Antibody Fv design against an EfeO-type cupredoxin-like domain

The target is an EfeO-type cupredoxin-like domain-containing protein from Micrococcaceae.

Target sequence: MKAIQARAALPLTAALLLVGCASGGGSPGASTAQGTATASATATETTTATTAGAAITIKDFDYGAPLTVAPGAVVTVTNKDTAGHTVTVDDGSAFDVNVRGNGGTATFTAPSLPGTYPYHCTYHPNMHGTLTVK

Starting heavy chain (HC) and light chain (LC), each numbered sequentially: VH: EVQLEQSGAELMKPGASVKISCKATGYNIILAQLEWIKQRPGHSLEWIGEIETLTGKTYYNEKVKGKVTFTADASSNTAYMQLSSLTSEDSAVYYCARNYVAFDYWGQGTTLTVSS VL: DIELTQSPATLSVTPGDSVSLSCRASQSVLKGLHWYQQKSHESPRLLIKYASTSLSGIPSRFSGSGSGTDFTLSINSVETEDFGVYFCQQDIDDTYTFGGGTKLDIK

Here is the predicted structure of the unmutated complex.
């Protein structure tokens, strides 16, 4: 069994990456290599294993740091609380997703128009976050 | 427009297995969870479970645990529910529904008849 | 599991009447209560999300209210296309549940 983080940007076109590249660490997880020539720019970006792309992690009734993404990026929400939460844009209808507690995940597509999009939890009105699209 | 198209009606014998498909058009299936709902004639709607189509994680109603299996195939934009060890109590209409804030789009339903 | 109790089970009305359909939860579901309409031989259709938010394209005569344990779907001036069964559903718990339905019949 091999867990490989080769990137074909298959799964999704995630938007901006979050930070985190701190830990280097080589883990032997066997992999399938594939070349995208240009990306040899050390390629890169990749965005990588983590392209992890754009993510919101909910914990302790808190959405975490403000997130900046490209227009149309797929944003993944992970909820580490036991309570269910939503990610609901404050104004308009650009996004509104429910995410189960206990490690549930959900996704939404970031708005196509650049701007700042405050959001909240419909179940817990004191929870606020901000999504910036640029 | 978002649509969920389910596979056609099935007539099955007790003890068999069946796999019902739910093909999405108008959106990428990984962008929302997918729900499965059962409705027996004359009964209310019964939630069977959910699949997080991005991760493959599944949540089953305890009443059907061991009876159903959900899968999803992103490349064909299709989700599946397999029911095993069929009995007459499995005769019902089965719906798939997208969960992007409640069940906002539903398939047309698949009628399963299990006849002894 | 959170039990949702809908009442009345059947409601017979004349077009033009205004009606209220009740859904009561066995414990608080906050605003995680949604309403669906199912016409004969059709799939359910989402009308109201989060107790009171109408979906695009839903006639304005439909409205929802409530939070916690007691919820109401109101139909102002029922029209002939409104006849069918109405279900409430909660998604606050890990196991989602539906109410038993209220059938809206022509008198």
């Amino acid at each position: 069994m091999k867990a490989i983080q080769a990137r074909a940007a298959l799964p999704l076109t995630a938007a901006l990456l979050l930070v985190g590249c701190a830990s280097g660490g080589g883990s032997p997880g066997a992999s399938t290599a594939q070349g995208t020539a240009t990306a040899s720019a050390t390629a890169t970006e990749t965005t990588t294993a983590t392209t992890a792309g754009a993510a919101i992690t909910i914990k302790d009734f808190d959405y975490g740091a403000p997130l900046t993404v490209a227009p149309g990026a797929v944003v993944t929400v992970t909820n580490k609380d036991t309570a269910g939460h939503t990610v609901t844009v404050d104004d308009g209808s650009a996004f509104d997703v429910n995410v189960r507690g206990n490690g549930g995940t959900a996704t939404f597509t970031a708005p196509s128009l650049p701007g700042t999009y405050p959001y909240h939890c419909t179940y817990h009105p004191n929870m606020h976050g901000t999504l910036t699209v640029k | 427009e978002v649509q969920l198209e389910q596979s056609g009606a099935e007539l099955m014998k007790p003890g068999a297995s069946v796999k019902i498909s739910c093909k999405a058009t108008g959106y990428n299936i990984i962008l929302a969870q997918l729900e499965w709902i059962k409705q027996r004639p004359g009964h209310s709607l019964e939630w069977i479970g959910e699949i997080e189509t991005l991760t493959g994680k599944t949540y089953y109603n305890e009443k059907v645990k061991g009876k159903v299996t959900f899968t999803a195939d992103a490349s064909s934009n299709t989700a599946y529910m397999q029911l095993s060890s069929l009995t007459s109590e499995d005769s019902a209409v089965y719906y798939c529904a997208r969960n992007y804030v409640a069940f906002d789009y539903w398939g047309q339903g698949t009628t399963l008849t299990v006849s002894s | 599991d959170i039990e949702l109790t809908q009442s009345p089970a059947t409601l017979s009305v004349t077009p033009g009447d205004s009606v209220s359909l009740s859904c009561r939860a066995s414990q608080s579901v906050l605003k995680g209560l949604h309403w669906y309409q199912q016409k004969s031989h059709e799939s359910p259709r989402l009308l109201i999300k989060y107790a009171s938010t109408s979906l695009s394209g839903i006639p304005s005569r439909f409205s929802g209210s409530g939070s916690g344990t007691d919820f109401t779907l109101s139909i102002n001036s029922v029209e002939t296309e409104d006849f069918g069964v109405y279900f409430c559903q909660q998604d606050i718990d890990d196991t989602y549940t539906f109410g038993g339905g209220t059938k809206l019949d022509i008198k």

All structures and outcomes here are computed rather than measured, and real binding may differ.

Trial 1 combines HC Leu54→His, HC Tyr100→Phe and LC Lys31→Arg. In the starting design, which is the first parent, the leucine grazes target Thr76 and Thr107, the tyrosine rests on target Val97 and Phe108, and the lysine brushes target Tyr123. The prediction is a loss in affinity. The variant cannot be placed reliably on the target, so contacts offer no explanation.

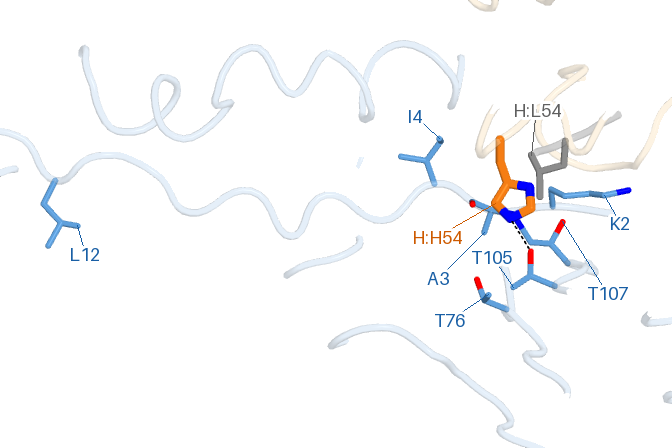
HC Leu54→His near target Thr76, Thr105 and Thr107, with the old side chain gray, the new one orange and target residues blue. Throughout, dashed lines are the polar contacts of just the one model drawn; the text follows the consensus of the predictions, so the two can differ.

Trial 2 makes LC Leu30→Tyr in CDR-L1, where the leucine lightly touches target Tyr123 and His124. The complex is expected to form less readily. The new ring only grazes target Tyr123, and the binder shifts, losing HC contacts with target Arg100, Thr107 and Phe108. The extra bulk may displace the binder without adding useful packing.

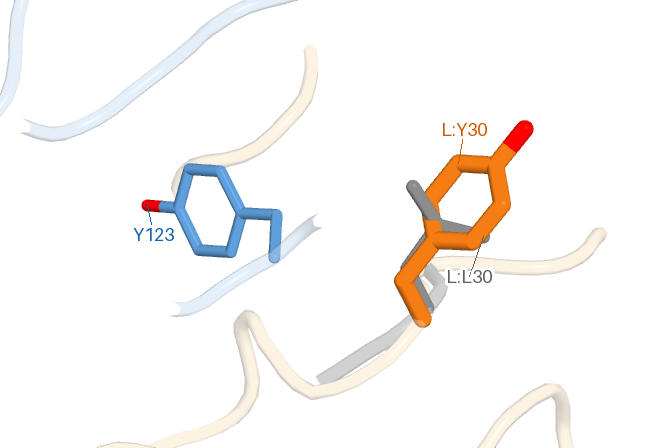
LC Leu30→Tyr beside target Tyr123, with the parent laid onto the new pose.

Trial 3 pairs HC Leu31→Ala with LC Tyr96→Ala. The leucine packs against target Val74 and makes a backbone hydrogen bond to target Thr107, while the tyrosine lies against target Arg100. The pair seems to hurt predicted binding. HC Ala31 keeps the backbone bond but loses the packing, LC Ala96 hardly reaches the arginine, and LC hydrogen bonds to target Arg100 and Tyr123 disappear. Either truncation could be responsible.

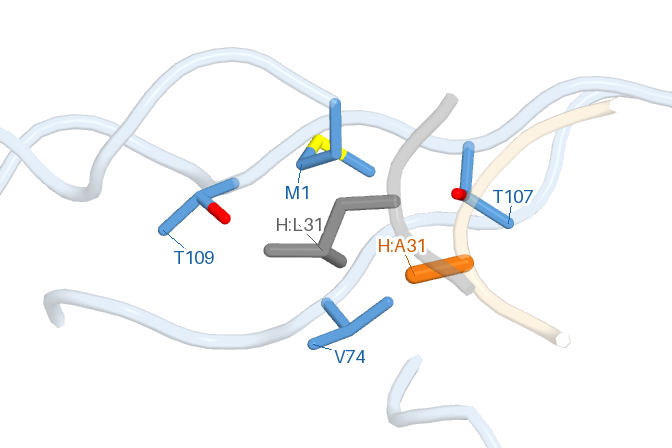
HC Leu31→Ala near target Val74, Thr107 and Thr109.

Trial 4 makes HC Ile30→Leu, HC Leu31→Tyr and LC Gly32→Glu. Both HC residues make backbone hydrogen bonds to target Thr107, the leucine also covers target Val74, and the glycine brushes target Tyr123. Predicted affinity falls sharply. No dependable bound structure emerges, and this trial cannot separate the three replacements.

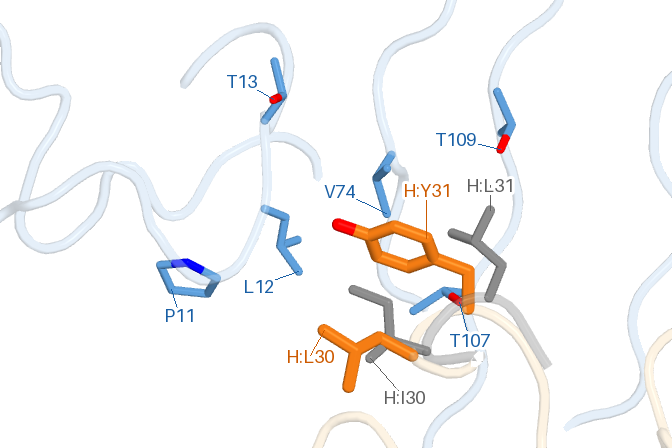
HC Leu31→Tyr and Ile30→Leu near target Val74 and Thr107, with the variant laid onto the parent's pose.

Trial 5 makes LC Tyr96→Phe, removing the hydroxyl from the CDR-L3 ring that lies against target Arg100. The complex is predicted to form about as readily, and the parent stays. Phenylalanine keeps the packing, which suggests that the hydroxyl contributes little.

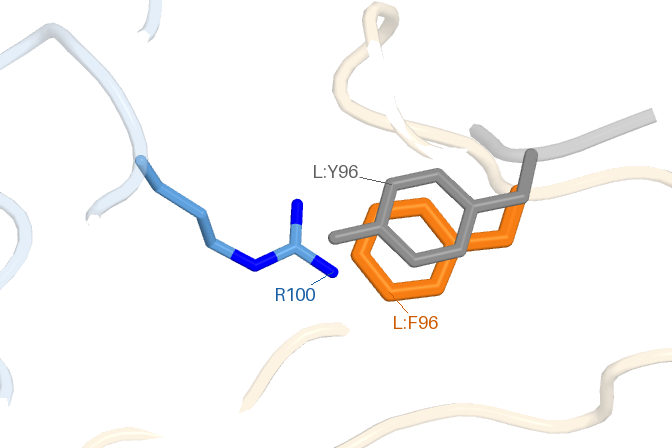
LC Tyr96→Phe beside target Arg100.

Trial 6 pairs HC Leu31→Tyr, at the contact with target Val74 and Thr107, with LC Asp91→Leu, whose aspartate hydrogen-bonds to target Asn98 and Tyr123. The pair seems not to matter for modelled binding. HC Tyr31 still covers the valine but loses the backbone bond, and LC Leu91 only grazes the aspartate's partners. LC Leu30 now packs against target Tyr123, perhaps offsetting the lost bonds. HC Tyr31 therefore looks unlikely to explain trial 4 alone.

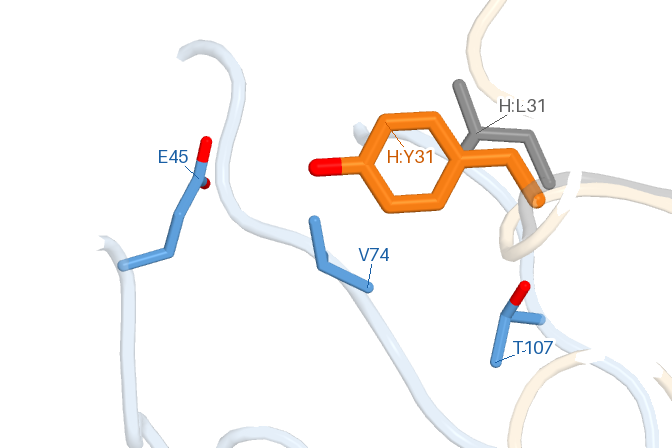
HC Leu31→Tyr near target Val74 and Thr107, with the parent laid onto the new pose.

Trial 7 combines HC Glu52→Asn, HC Val101→Ser and LC Tyr96→Trp. The glutamate lies against target Gly104 and Thr105, hydrogen-bonding to the threonine's backbone and side chain. The valine touches target Asp96, and the tyrosine target Arg100. There is no real difference in predicted affinity. Asparagine keeps the threonine bonds, so a negative charge seems unnecessary there, and tryptophan still packs against the arginine. Serine adds a backbone-to-backbone bond with target Asp96 while LC Tyr50 loses its bond to that residue, possibly an even exchange.

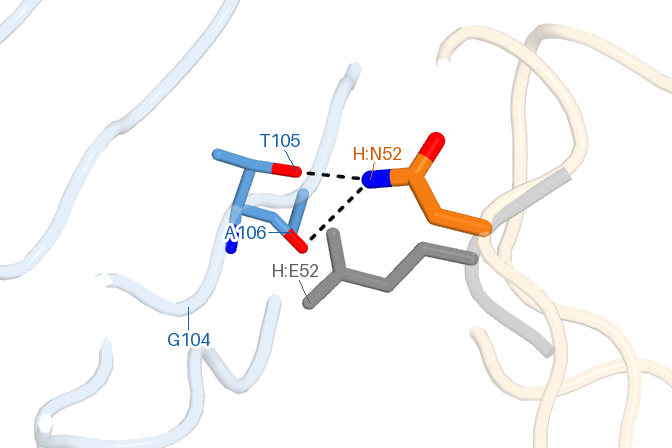
HC Glu52→Asn beside target Gly104, Thr105 and Ala106.

Trial 8 makes HC Thr55→Val and LC Gly32→Glu. The threonine rests on target Thr105, and the glycine just reaches target Tyr123. The complex is expected to form far less readily, and its structure is uncertain. Trials 4 and 8 share LC Glu32, making it the main suspect, though it is never tested alone. A long, charged side chain may not fit where glycine sits.

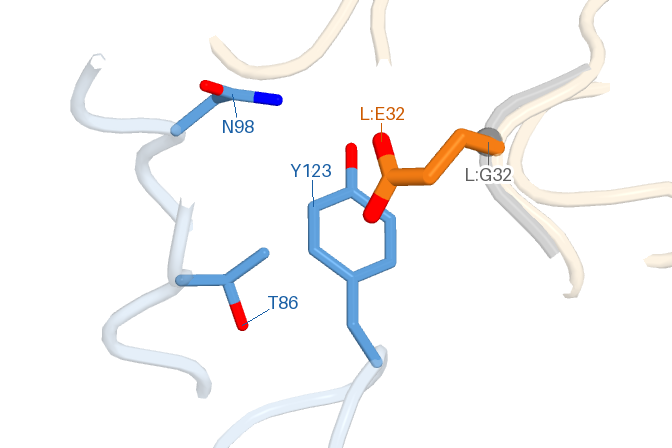
LC Gly32→Glu near target Thr86, Asn98 and Tyr123, with the variant laid onto the parent's pose.

Trial 9 combines HC Asn28→Glu, HC Leu34→Ile and LC Asp91→Ser. Neither CDR-H1 residue has a lasting target contact, while the aspartate bonds to target Asn98 and Tyr123. The prediction is a gain in affinity, and this variant becomes the parent. The binder shifts, serine keeps only the bond to target Tyr123, and the HC positions stay out of contact. A small, neutral polar group may suit this spot, or the HC replacements may adjust their loop, but the contacts do not explain the gain.

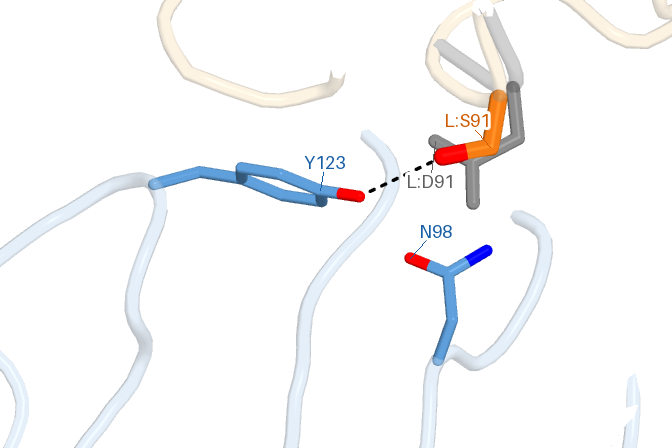
LC Asp91→Ser near target Asn98 and Tyr123, with the earlier binder laid onto the new pose.

Trial 10 makes HC Glu52→Lys and HC Lys57→Leu in CDR-H2. The glutamate hydrogen-bonds to target Thr105, and the original lysine skims target Asn102 and Gly103. The pair seems to hurt predicted binding badly, leaving no reliable placement. Unlike glutamate or asparagine, a lysine side chain cannot accept hydrogen bonds, which may break the hold on the threonine. Losing HC Lys57 could also contribute.

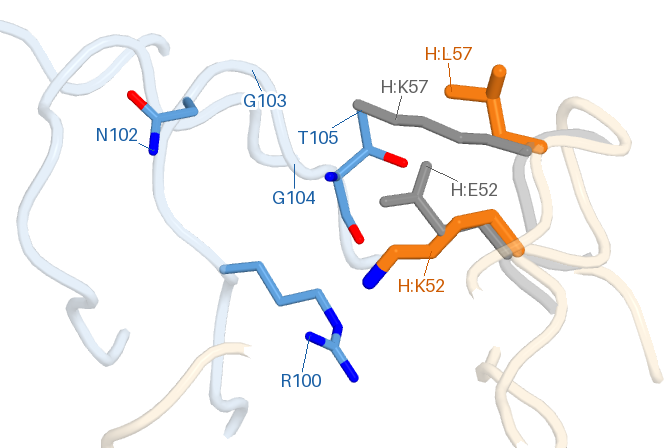
HC Glu52→Lys and Lys57→Leu near target Arg100, Asn102 and Thr105, with the variant laid onto the parent's pose.

Trial 11 combines HC Leu54→Ile, HC Tyr105→Phe and LC Tyr96→Leu. HC Leu54 grazes target Thr76 and Thr107, HC Tyr105 has no stable contact, and LC Tyr96 lies against target Arg100. Predicted affinity is about unchanged, and the parent stays. Isoleucine packs against target Thr107, while LC Leu96 hardly meets the arginine. HC Glu52 gains packing with target Gly104 but loses its bond to the side chain of target Thr105. These changes may cancel out.

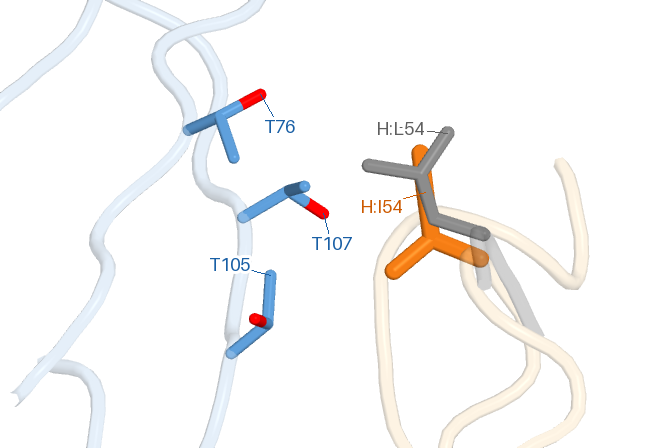
HC Leu54→Ile near target Thr76, Thr105 and Thr107.

Trial 12 pairs HC Tyr27→Trp, at a position without lasting target contact, with LC Tyr96→Pro, which removes the aromatic ring beside target Arg100. The complex is predicted to form less readily. Tryptophan stays out of contact, and proline only brushes the arginine. Leucine gives up the same packing in trial 11 at no net cost, so proline's backbone constraint or tryptophan's bulk may matter here.

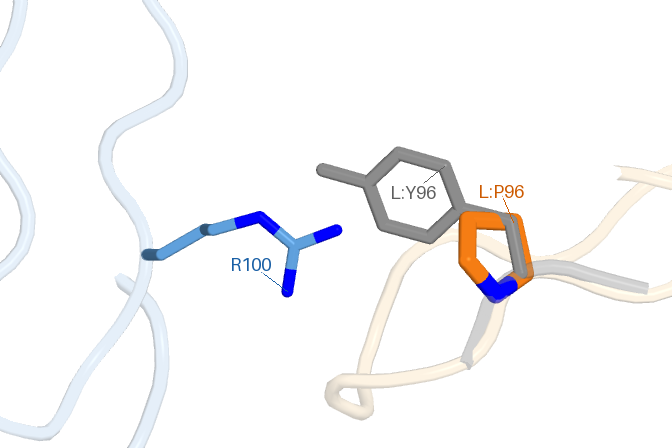
LC Tyr96→Pro beside target Arg100, with the parent laid onto the new pose.

Trial 13 makes HC Tyr100→Ile in CDR-H3, where the tyrosine rests on target Val97 and Phe108. The replacement seems to help predicted binding and is carried forward. Isoleucine gives up target Phe108, keeps target Val97 and adds a backbone-to-backbone hydrogen bond with target Asn98. HC Val101 now packs against target Val97 too. The smaller hydrophobic side chain probably lets the loop settle closer to this strand.

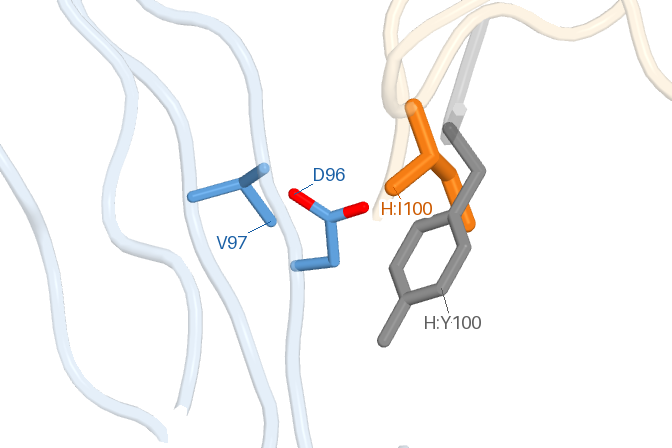
HC Tyr100→Ile near target Asp96 and Val97, with the earlier binder laid onto the new pose.

Trial 14 combines HC Leu31→Gly, HC Ile100→Tyr and LC Asp94→Thr. The leucine contacts target Val74 and Thr107, the isoleucine holds target Val97 and Asn98, and the aspartate makes a backbone bond to target Arg100. Affinity is predicted to fall. Glycine loses target Val74, and tyrosine trades the isoleucine's contacts for target Phe95. Threonine keeps the backbone bond and adds packing on the arginine, but HC Glu50 loses its packing there and HC Gln33 its bond to target Thr105. The HC replacements are the likelier causes, given trials 3 and 13.

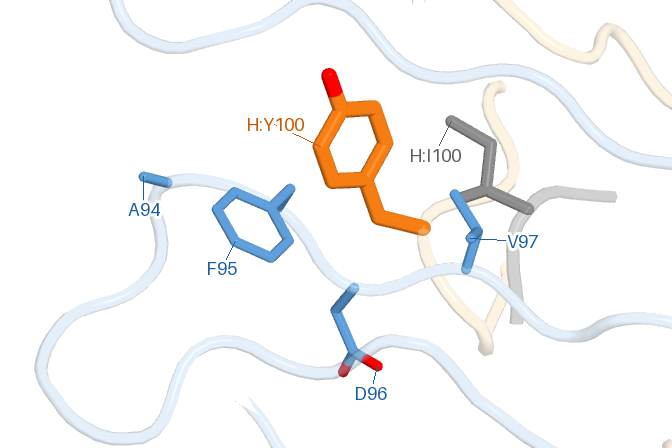
HC Ile100→Tyr near target Phe95, Asp96 and Val97.

Trial 15 makes HC Val101→Ser and HC Phe103→Ile in CDR-H3. The valine lies against target Asp96, Val97 and Asn98, and the phenylalanine has no stable contact. The complex is expected to form more readily, and both replacements are kept. Serine packs against target Asp96 and hydrogen-bonds to it, while LC Tyr50 lets go of that residue. A hydroxyl plausibly suits the carboxylate better than valine does. However, the same serine brings no net gain in trial 7, so HC Ile103 or the surrounding sequence may share the credit.

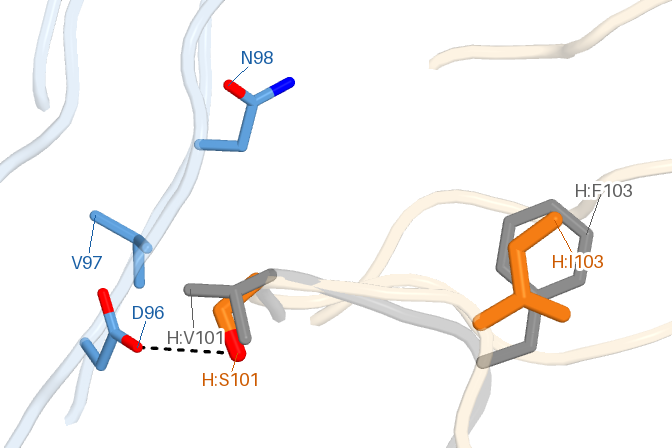
HC Val101→Ser and Phe103→Ile with target Asp96, Val97 and Asn98.

The best design comes from trial 15 and is predicted to bind far better than the start. It carries HC Asn28→Glu, Leu34→Ile, Tyr100→Ile, Val101→Ser and Phe103→Ile, plus LC Asp91→Ser.

Final design: VH: EVQLEQSGAELMKPGASVKISCKATGYEIILAQIEWIKQRPGHSLEWIGEIETLTGKTYYNEKVKGKVTFTADASSNTAYMQLSSLTSEDSAVYYCARNISAIDYWGQGTTLTVSS VL: DIELTQSPATLSVTPGDSVSLSCRASQSVLKGLHWYQQKSHESPRLLIKYASTSLSGIPSRFSGSGSGTDFTLSINSVETEDFGVYFCQQSIDDTYTFGGGTKLDIK

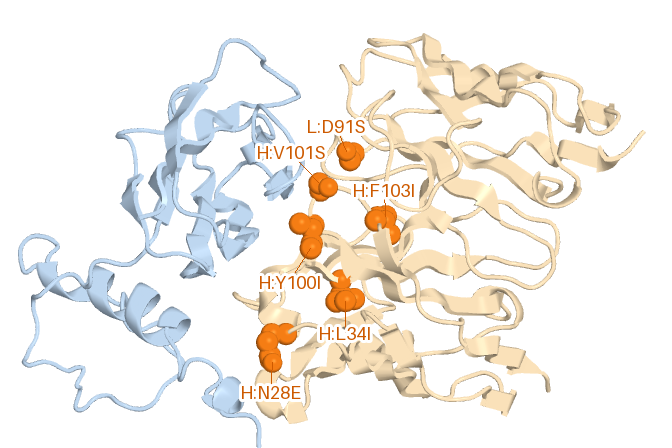
The whole final complex, with the target pale blue, the binder pale orange and side chains that differ from the start as orange spheres.

The predictions favor a CDR-H3 that fits closely along target Asp96 to Asn98, with a compact hydrophobic residue at HC 100 and, less certainly, a small hydrogen-bond donor at HC 101. They also favor a sizeable side chain at HC 31 over target Val74 and a hydrogen-bond acceptor at HC 52 for target Thr105. Salt bridges join LC Lys49 to target Asp96 and HC Glu50 to target Arg100. That arginine also lies against HC Tyr59 and LC Tyr96, and the latter position tolerates other aromatics or leucine. Target Tyr123 takes packing from LC Leu30, Tyr50 and Ile92 and a hydrogen bond from LC Ser91.

Single replacements argue against tyrosine at LC 30 or HC 100. Combined replacements suggest also avoiding glutamate at LC 32, lysine at HC 52, alanine or glycine at HC 31, and alanine or proline at LC 96.